# A nanobody against a glyoxalase family protein

A proline flanked by two aspartates marked the binding site on this glyoxalase/bleomycin resistance/extradiol dioxygenase family protein. The binder was a nanobody, and its structures and binding effects were all computed, never measured.

Target: MNIAHVALWTRSLDAQVQFWETVFGGRSNDRYVSKNRPGFKSHFITLDDGPTIELMTLPGLPSAPSHPEFVGWAHIAINVGSKAQVDSMAAQAQASGSLLSAPRMTGDGFYEAVIADPDGNRIELVGA

Starting nanobody: EVQLVESGGGLVQAGGSLRLSCVASGIDVKKRRLAWYRQPPGNERDWVATITQLFPLPADSVKGRFTVSRDNAKNTLYLQMNSLEPEDTATYYCWDNETDIWGQGTLVTVSS

Co-folded model of the target and the binder:
Amino acid sequence: MNIAHVALWTRSLDAQVQFWETVFGGRSNDRYVSKNRPGFKSHFITLDDGPTIELMTLPGLPSAPSHPEFVGWAHIAINVGSKAQVDSMAAQAQASGSLLSAPRMTGDGFYEAVIADPDGNRIELVGA
Amino acid sequence: EVQLVESGGGLVQAGGSLRLSCVASGIDVKKRRLAWYRQPPGNERDWVATITQLFPLPADSVKGRFTVSRDNAKNTLYLQMNSLEPEDTATYYCWDNETDIWGQGTLVTVSS
Repeated sequence: MNIAHVALWTRSLDAQVQFWETVFGGRSNDRYVSKNRPGFKSHFITLDDGPTIELMTLPGLPSAPSHPEFVGWAHIAINVGSKAQVDSMAAQAQASGSLLSAPRMTGDGFYEAVIADPDGNRIELVGA
Repeated sequence: EVQLVESGGGLVQAGGSLRLSCVASGIDVKKRRLAWYRQPPGNERDWVATITQLFPLPADSVKGRFTVSRDNAKNTLYLQMNSLEPEDTATYYCWDNETDIWGQGTLVTVSS
């Protein structure tokens, strides 16, 4: 078994698509506009490996809870291939202002940094 | 009640600059995800730039020419538009992500 895709609700579909393309080198398909759910729009972002990322919008989406930790899916972690790549992407994120946690070795042996997407979702960048 | 009021639109020649303002009430701009959109005549609304609590993100189509920023003391969102082209002609709107509230818009006309 493997994960086919993970999905994200957003009101900022264009900003999210551009973020995934620019930060992760993702490749987006053409925008899907649903005929069965008026105002539903989506993109699938393909990365070099792993599941695809589905970005979805719908009119009237409620805002996320304000507390950063709540019951549910917490974050995604993207293996970017190496410690050097974690450092490079973290430096770019710091320059753009999206870096939440600088690269460090975790207690369980992973080298990682944390960035924010345009909706404030946490994405872990993991090397190795 | 949340209100967003755009201003600063007008007629400008190609190559010129304008700064748009969006004065907010009922929200604190430093705590919000805010954006600029534009609607060219007869066309759909296009994303121009977003500013989150952490960082600005201009659309690739305007990157290097447009800068989104805010003044927390004045509770105001700005769009600095440089090197304007006739294709930038549109009504410009500010938008608050969390409330899904739009301003009334300000018209920008870029003549060749």

Residues were numbered sequentially along each chain, without antibody conventions. Initially, the nanobody's CDR2 lay against target Pro118, Ala15 and Ser98. Its framework met the helix bearing target Gln18, while CDR1 reached target Asp119 and CDR3 reached target Arg11. Each variant was made from, and compared with, the incumbent, the best design so far. Mutations always refer to the nanobody.

## 1. Thr52→Trp and Leu57→Arg

In CDR2, Thr52 rested on target Pro118 and Leu57 on target Ala15. The variant was far inferior by the score and had no reliable pose. Added bulk or a charge on a nonpolar surface could have been responsible, so the starting design stayed.

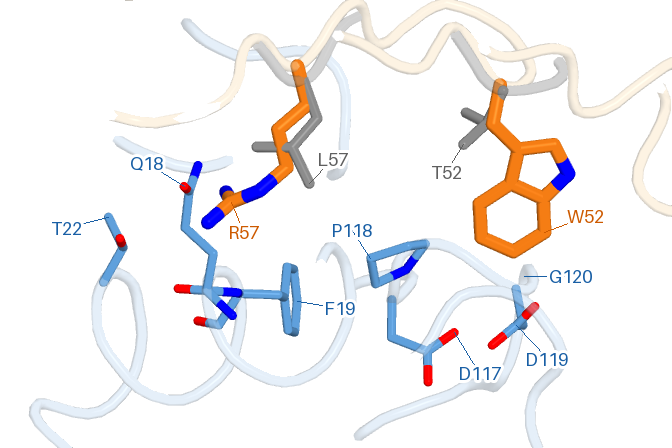
Thr52→Trp and Leu57→Arg laid onto the earlier pose near target Phe19 and Pro118, with old side chains gray, new ones orange and target residues blue. Here and below, any dashes link polar atoms that lie close in one sampled model; the text counts only contacts that most of the models share.

## 2. Phe55→Trp

Phe55 of CDR2 lay against target Gly97, Ser98 and Asp117. The predicted effect was strongly negative, and the mutation was dropped. No dependable complex emerged, perhaps because the larger ring did not fit this arrangement.

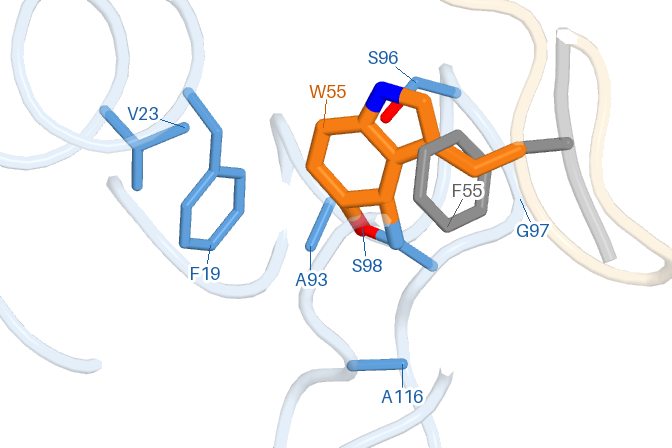
Phe55→Trp near target Phe19, Gly97 and Ser98.

## 3. Leu54→Tyr

Leu54, also in CDR2, only grazed target Gly97, Leu100 and Ala116. Tyrosine was predicted to improve binding and entered the incumbent. It packed against target Leu100 and Ala116, suggesting that its long, flat side chain covered a surface leucine had scarcely reached.

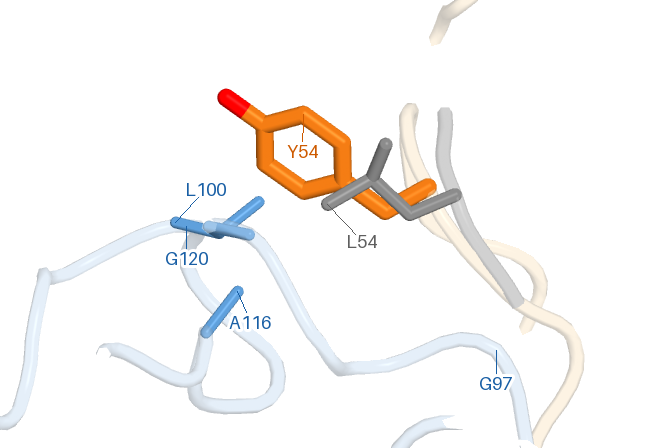
Leu54→Tyr beside target Leu100 and Ala116.

## 4. Phe55→Trp

With Tyr54 beside it, Phe55 touched target Ala116 as well as Gly97, Ser98 and Asp117. The substitution was again predicted to impair binding severely and was discarded. The pose was uncertain, so Tyr54 alone had apparently not made tryptophan acceptable.

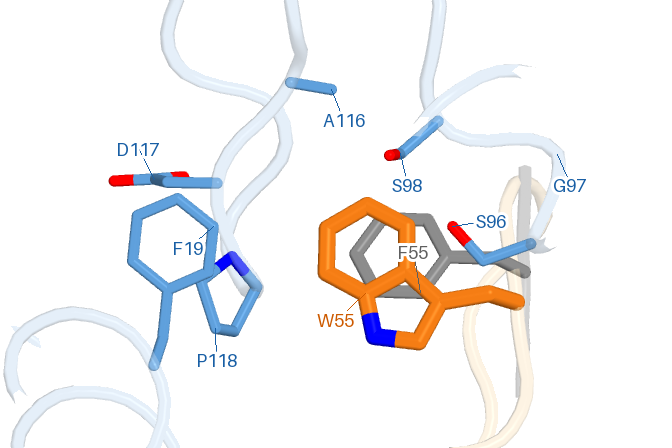
Phe55→Trp near target Ser98, Ala116 and Asp117.

## 5. Arg33→Asn

Arg33 of CDR1 leaned on target Asp119. This variant proved inferior by the score and was set aside. Asn33 hydrogen-bonded to the backbone of target Pro118, and some contacts appeared elsewhere, but nanobody Glu98 lost its backbone hydrogen bonds to target Arg11 and Ser63. These losses, with the removal of a positive charge beside an aspartate, may have outweighed the gains.

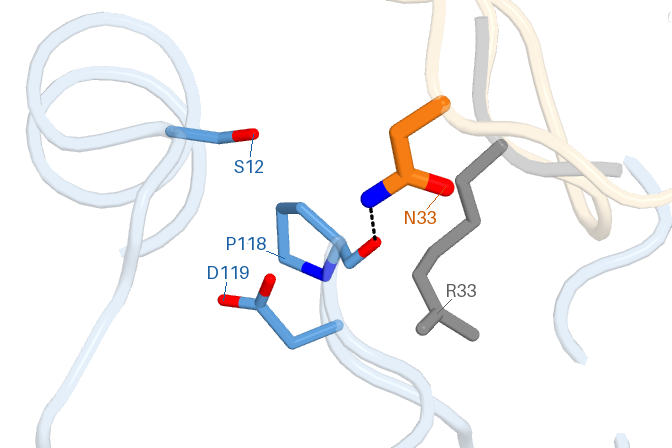
Arg33→Asn near target Pro118 and Asp119.

## 6. Pro56→Ala, Leu57→Ile and Glu98→Tyr

In CDR2, Pro56 brushed target Ser96, and Leu57 covered target Ala15 and Pro118. Glu98 of CDR3 made backbone hydrogen bonds to target Arg11 and Ser63. Together the mutations had a large negative predicted effect, and none was kept. Without a credible pose, the cause could not be traced.

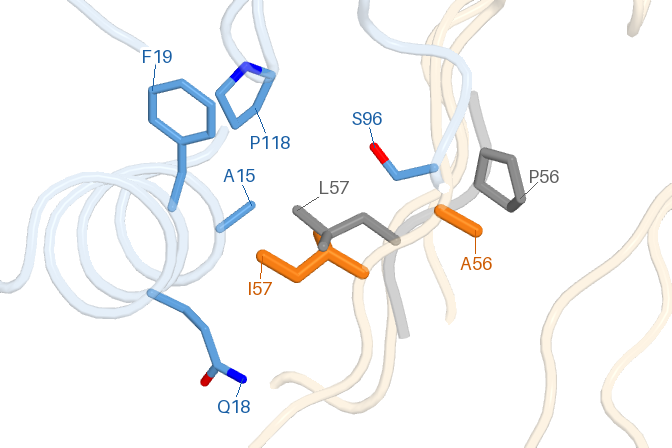
Pro56→Ala and Leu57→Ile near target Ala15, Ser96 and Pro118.

## 7. Pro58→Ser

Pro58 of CDR2 formed a backbone hydrogen bond with target Gln18. Serine scored as far inferior, leaving the incumbent unchanged. It made only glancing contact with target Gln18, and nanobody Asp60 traded its packing and backbone bond there for a different hydrogen bond. Proline's rigidity may have supported this particular arrangement.

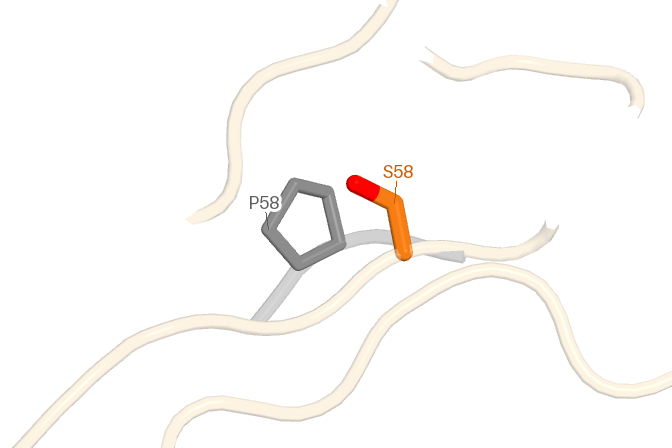
Pro58→Ser, with no target residue close enough to be drawn.

## 8. Arg33→Asn, Phe55→Trp and Asn97→Glu

Arg33 touched target Asp119, and Phe55 lay on target Gly97, Ser98, Ala116 and Asp117. Asn97 of CDR3 hydrogen-bonded to target Arg11 and Ser12. The combination was predicted to improve binding and became the incumbent.

Trp55 reached a pocket lined by target Phe19, Val23, Ala93 and Pro118, and hydrogen-bonded to target Ser98 and the Ala116 backbone. Unlike phenylalanine, tryptophan offered a ring NH as well as a broad nonpolar face. Glu97 formed a salt bridge with target Arg11, despite the like charge of target Asp119 nearby, and Asn33 hydrogen-bonded to that aspartate.

Nanobody Thr52 and Tyr54 gained hydrogen bonds, while the backbone bonds to target Gln18 disappeared. Since two of these mutations had been unfavorable alone, the set probably cooperated by reseating the nanobody, and no single member could take the credit.

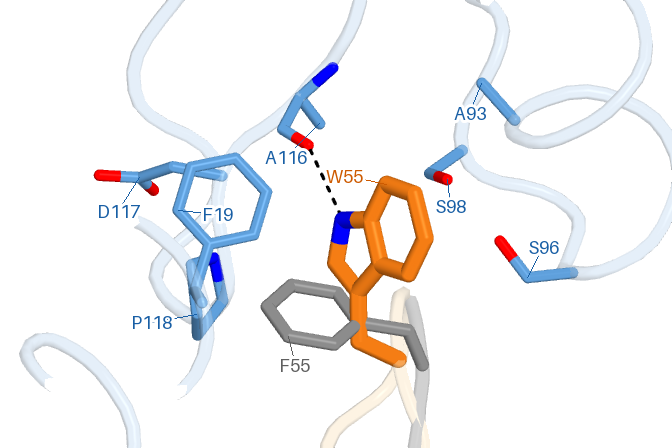
Phe55→Trp near target Phe19, Ala93 and Pro118, with the old binder laid onto the new pose.

## 9. Thr50→Asn, Tyr54→Ile and Pro56→Tyr

Within CDR2, Thr50 touched target Ala15, and Pro56 skimmed target Ser96. Tyr54 made a backbone hydrogen bond to that serine and lay across target Ser98, Ala116, Asp119 and Gly120. Predicted binding was greatly impaired, and the variant was rejected. No trustworthy pose remained to separate the effects of lost aromatic packing, added polarity and added bulk.

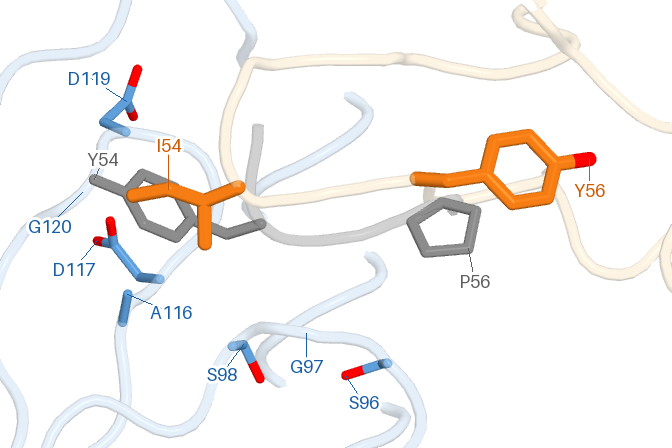
Tyr54→Ile and Pro56→Tyr near target Ser96, Ser98 and Ala116.

## 10. Asp28→Ile and Pro58→Ser

Asp28 of CDR1 had no persistent target contact, and Pro58 now only grazed target Gln18. The pair was superior by the score, and both were carried forward. Neither new residue engaged the target more closely. Nanobody Tyr37 gained a hydrogen bond to target Asp14, while Asn33 lost its bond to target Asp119. These contacts did not explain the gain, although proline may have become dispensable once its backbone bond was gone.

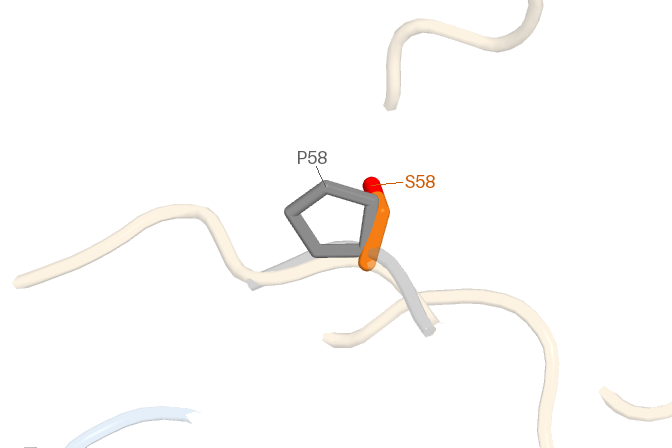
Pro58→Ser, shown without target residues because none lies close enough.

## 11. Tyr54→Met

Tyr54 packed on target Ser98, Ala116 and Gly120 and retained its backbone bond to target Ser96. Methionine had a strongly negative predicted effect, so tyrosine stayed. Met54 touched target Ser98, Leu100 and Ala116 but lacked the backbone bond, and nanobody Thr52 and Trp55 each lost a hydrogen bond. The rigid ring had probably helped position its neighbors.

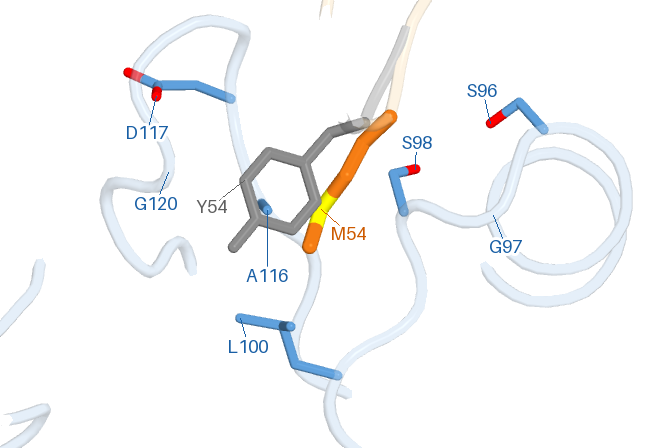
Tyr54→Met near target Ser98, Leu100 and Ala116.

## 12. Leu57→Asn

Leu57 nestled among target Ala15, Gln18, Phe19 and Pro118. Asparagine was predicted to impair binding sharply and was not adopted. The complex could not be placed reliably, plausibly because a polar amide suited this largely nonpolar patch poorly.

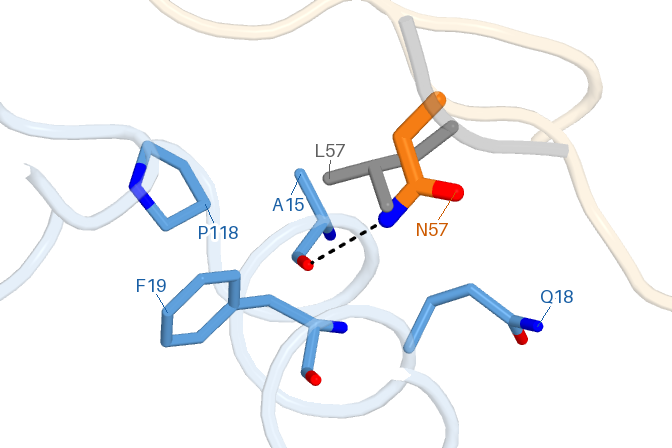
Leu57→Asn among target Ala15, Gln18, Phe19 and Pro118.

## 13. Tyr54→Leu

This reversion removed the ring lying over target Ser98, Ala116 and Gly120. By the score it was far inferior, and the incumbent stood. Leu54 made only fleeting contacts, nanobody Thr52 lost its bond to the target Pro118 backbone, and Trp55 lost packing on target Asp117 and Pro118. Again, tyrosine seemed to support the surrounding loop.

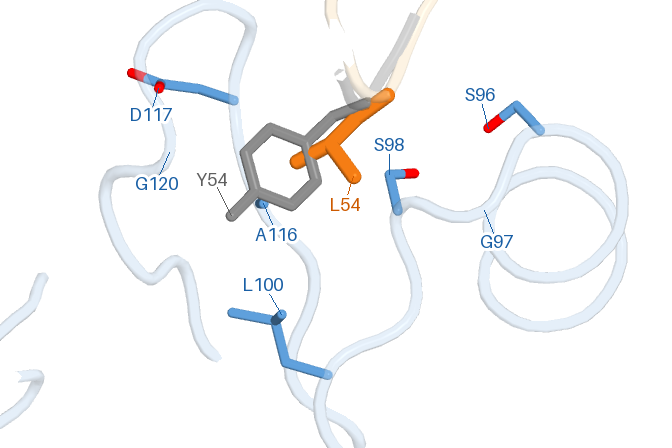
Tyr54→Leu near target Ser98, Ala116 and Gly120.

## 14. Trp55→Phe and Ala59→Ser

Trp55 filled the pocket at target Phe19, whereas Ala59 of CDR2 hardly met target Gln18. The predicted effect was negative, and neither mutation was retained. Phe55 no longer reached target Val23 or Ala93 and lacked tryptophan's hydrogen bonds, while Ser59 remained peripheral. The smaller ring was the likelier cause, though it was not tested alone.

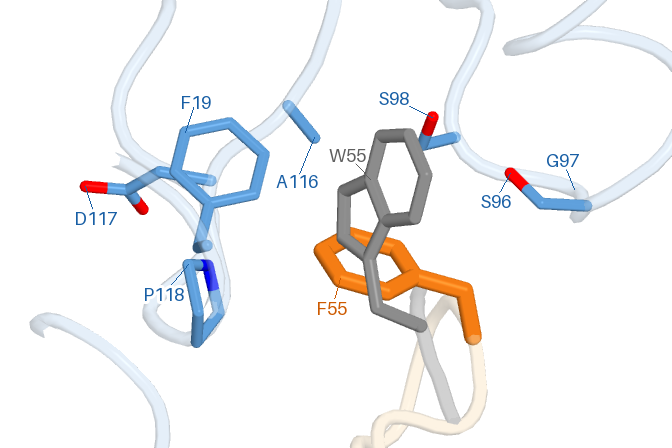
Trp55→Phe near target Phe19, Ser98 and Pro118.

## 15. Tyr54→Trp and Glu97→Arg

Tyr54 covered target Ser98, Ala116 and Gly120, and Glu97 paired with target Arg11 and Ser12. The variant was predicted to impair binding greatly and was abandoned. Trp54 kept the backbone bond and spread further, but nanobody Trp55 lost its hydrogen bond to target Ser98. Arg97 formed a salt bridge with target Asp119 while lying close to the like-charged target Arg11. Crowding, repulsion or both could have contributed.

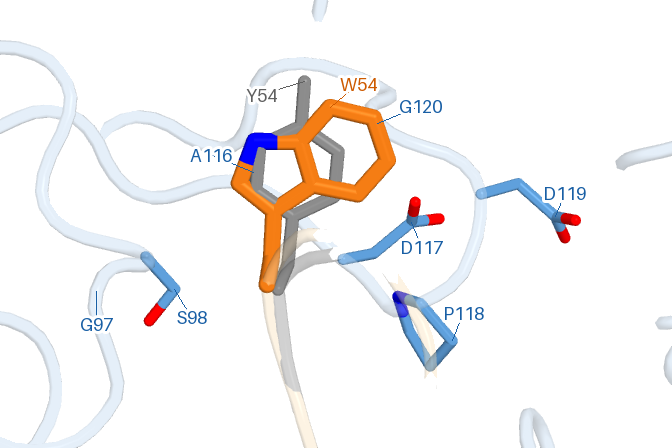
Tyr54→Trp near target Ser98, Ala116 and Asp119.

## 16. Leu57→Ile

Leu57 contacted target Ala15, Gln18, Phe19 and Pro118. Its isomer was inferior by the score, so leucine remained. Ile57 preserved these contacts except for target Phe19, suggesting that branching nearer the backbone fitted the patch less well.

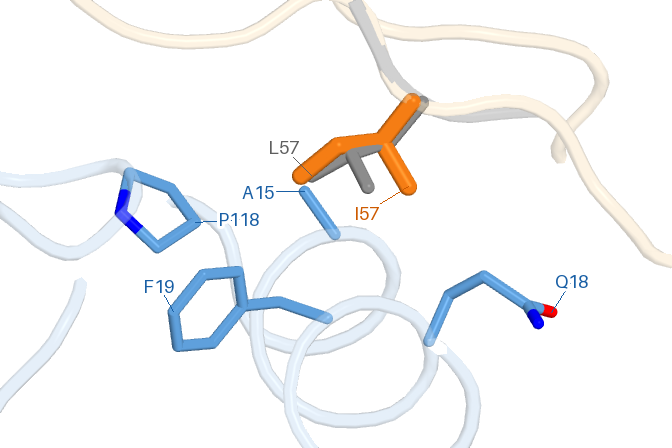
Leu57→Ile near target Ala15, Phe19 and Pro118.

## The resulting design

Variant 10 was the best overall, far superior to the start by the score and with a confidently predicted interface. It carried Asp28→Ile, Arg33→Asn, Leu54→Tyr, Phe55→Trp, Pro58→Ser and Asn97→Glu.

Final nanobody: EVQLVESGGGLVQAGGSLRLSCVASGIIVKKRNLAWYRQPPGNERDWVATITQYWPLSADSVKGRFTVSRDNAKNTLYLQMNSLEPEDTATYYCWDEETDIWGQGTLVTVSS

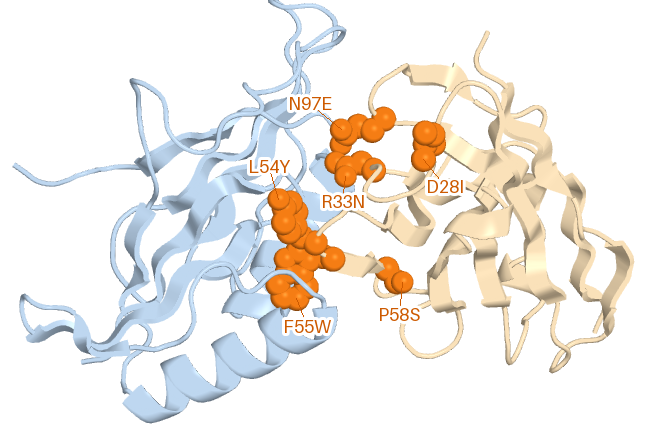
The final complex, with the target pale blue, the binder pale orange and side chains that differ from the start as orange spheres.

The predictions favored an interface centered on CDR2. Tyrosine at nanobody position 54 suited the surface at target Ser98, Ala116 and Gly120, and leucine at 57 suited target Ala15, Phe19 and Pro118. Tryptophan at 55 supplied bulk and hydrogen bonding in the pocket between target Phe19 and Ala93, but was favored only in designs that also held Asn33 and Glu97.

Around this core, the favored design paired an acidic side chain at 97 with target Arg11 and a small hydrogen-bonding threonine at 52 with target Pro118. Framework Tyr37, Trp47, Asp60 and Lys63 lined the target helix from Asp14 to Thr22.

The predictions argued against aliphatic residues at nanobody position 54 and polar or β-branched residues at 57. Bulk at 52, replacement of Pro56, tryptophan at 54 and a positive charge at 97 were suspect, but had appeared only in combinations.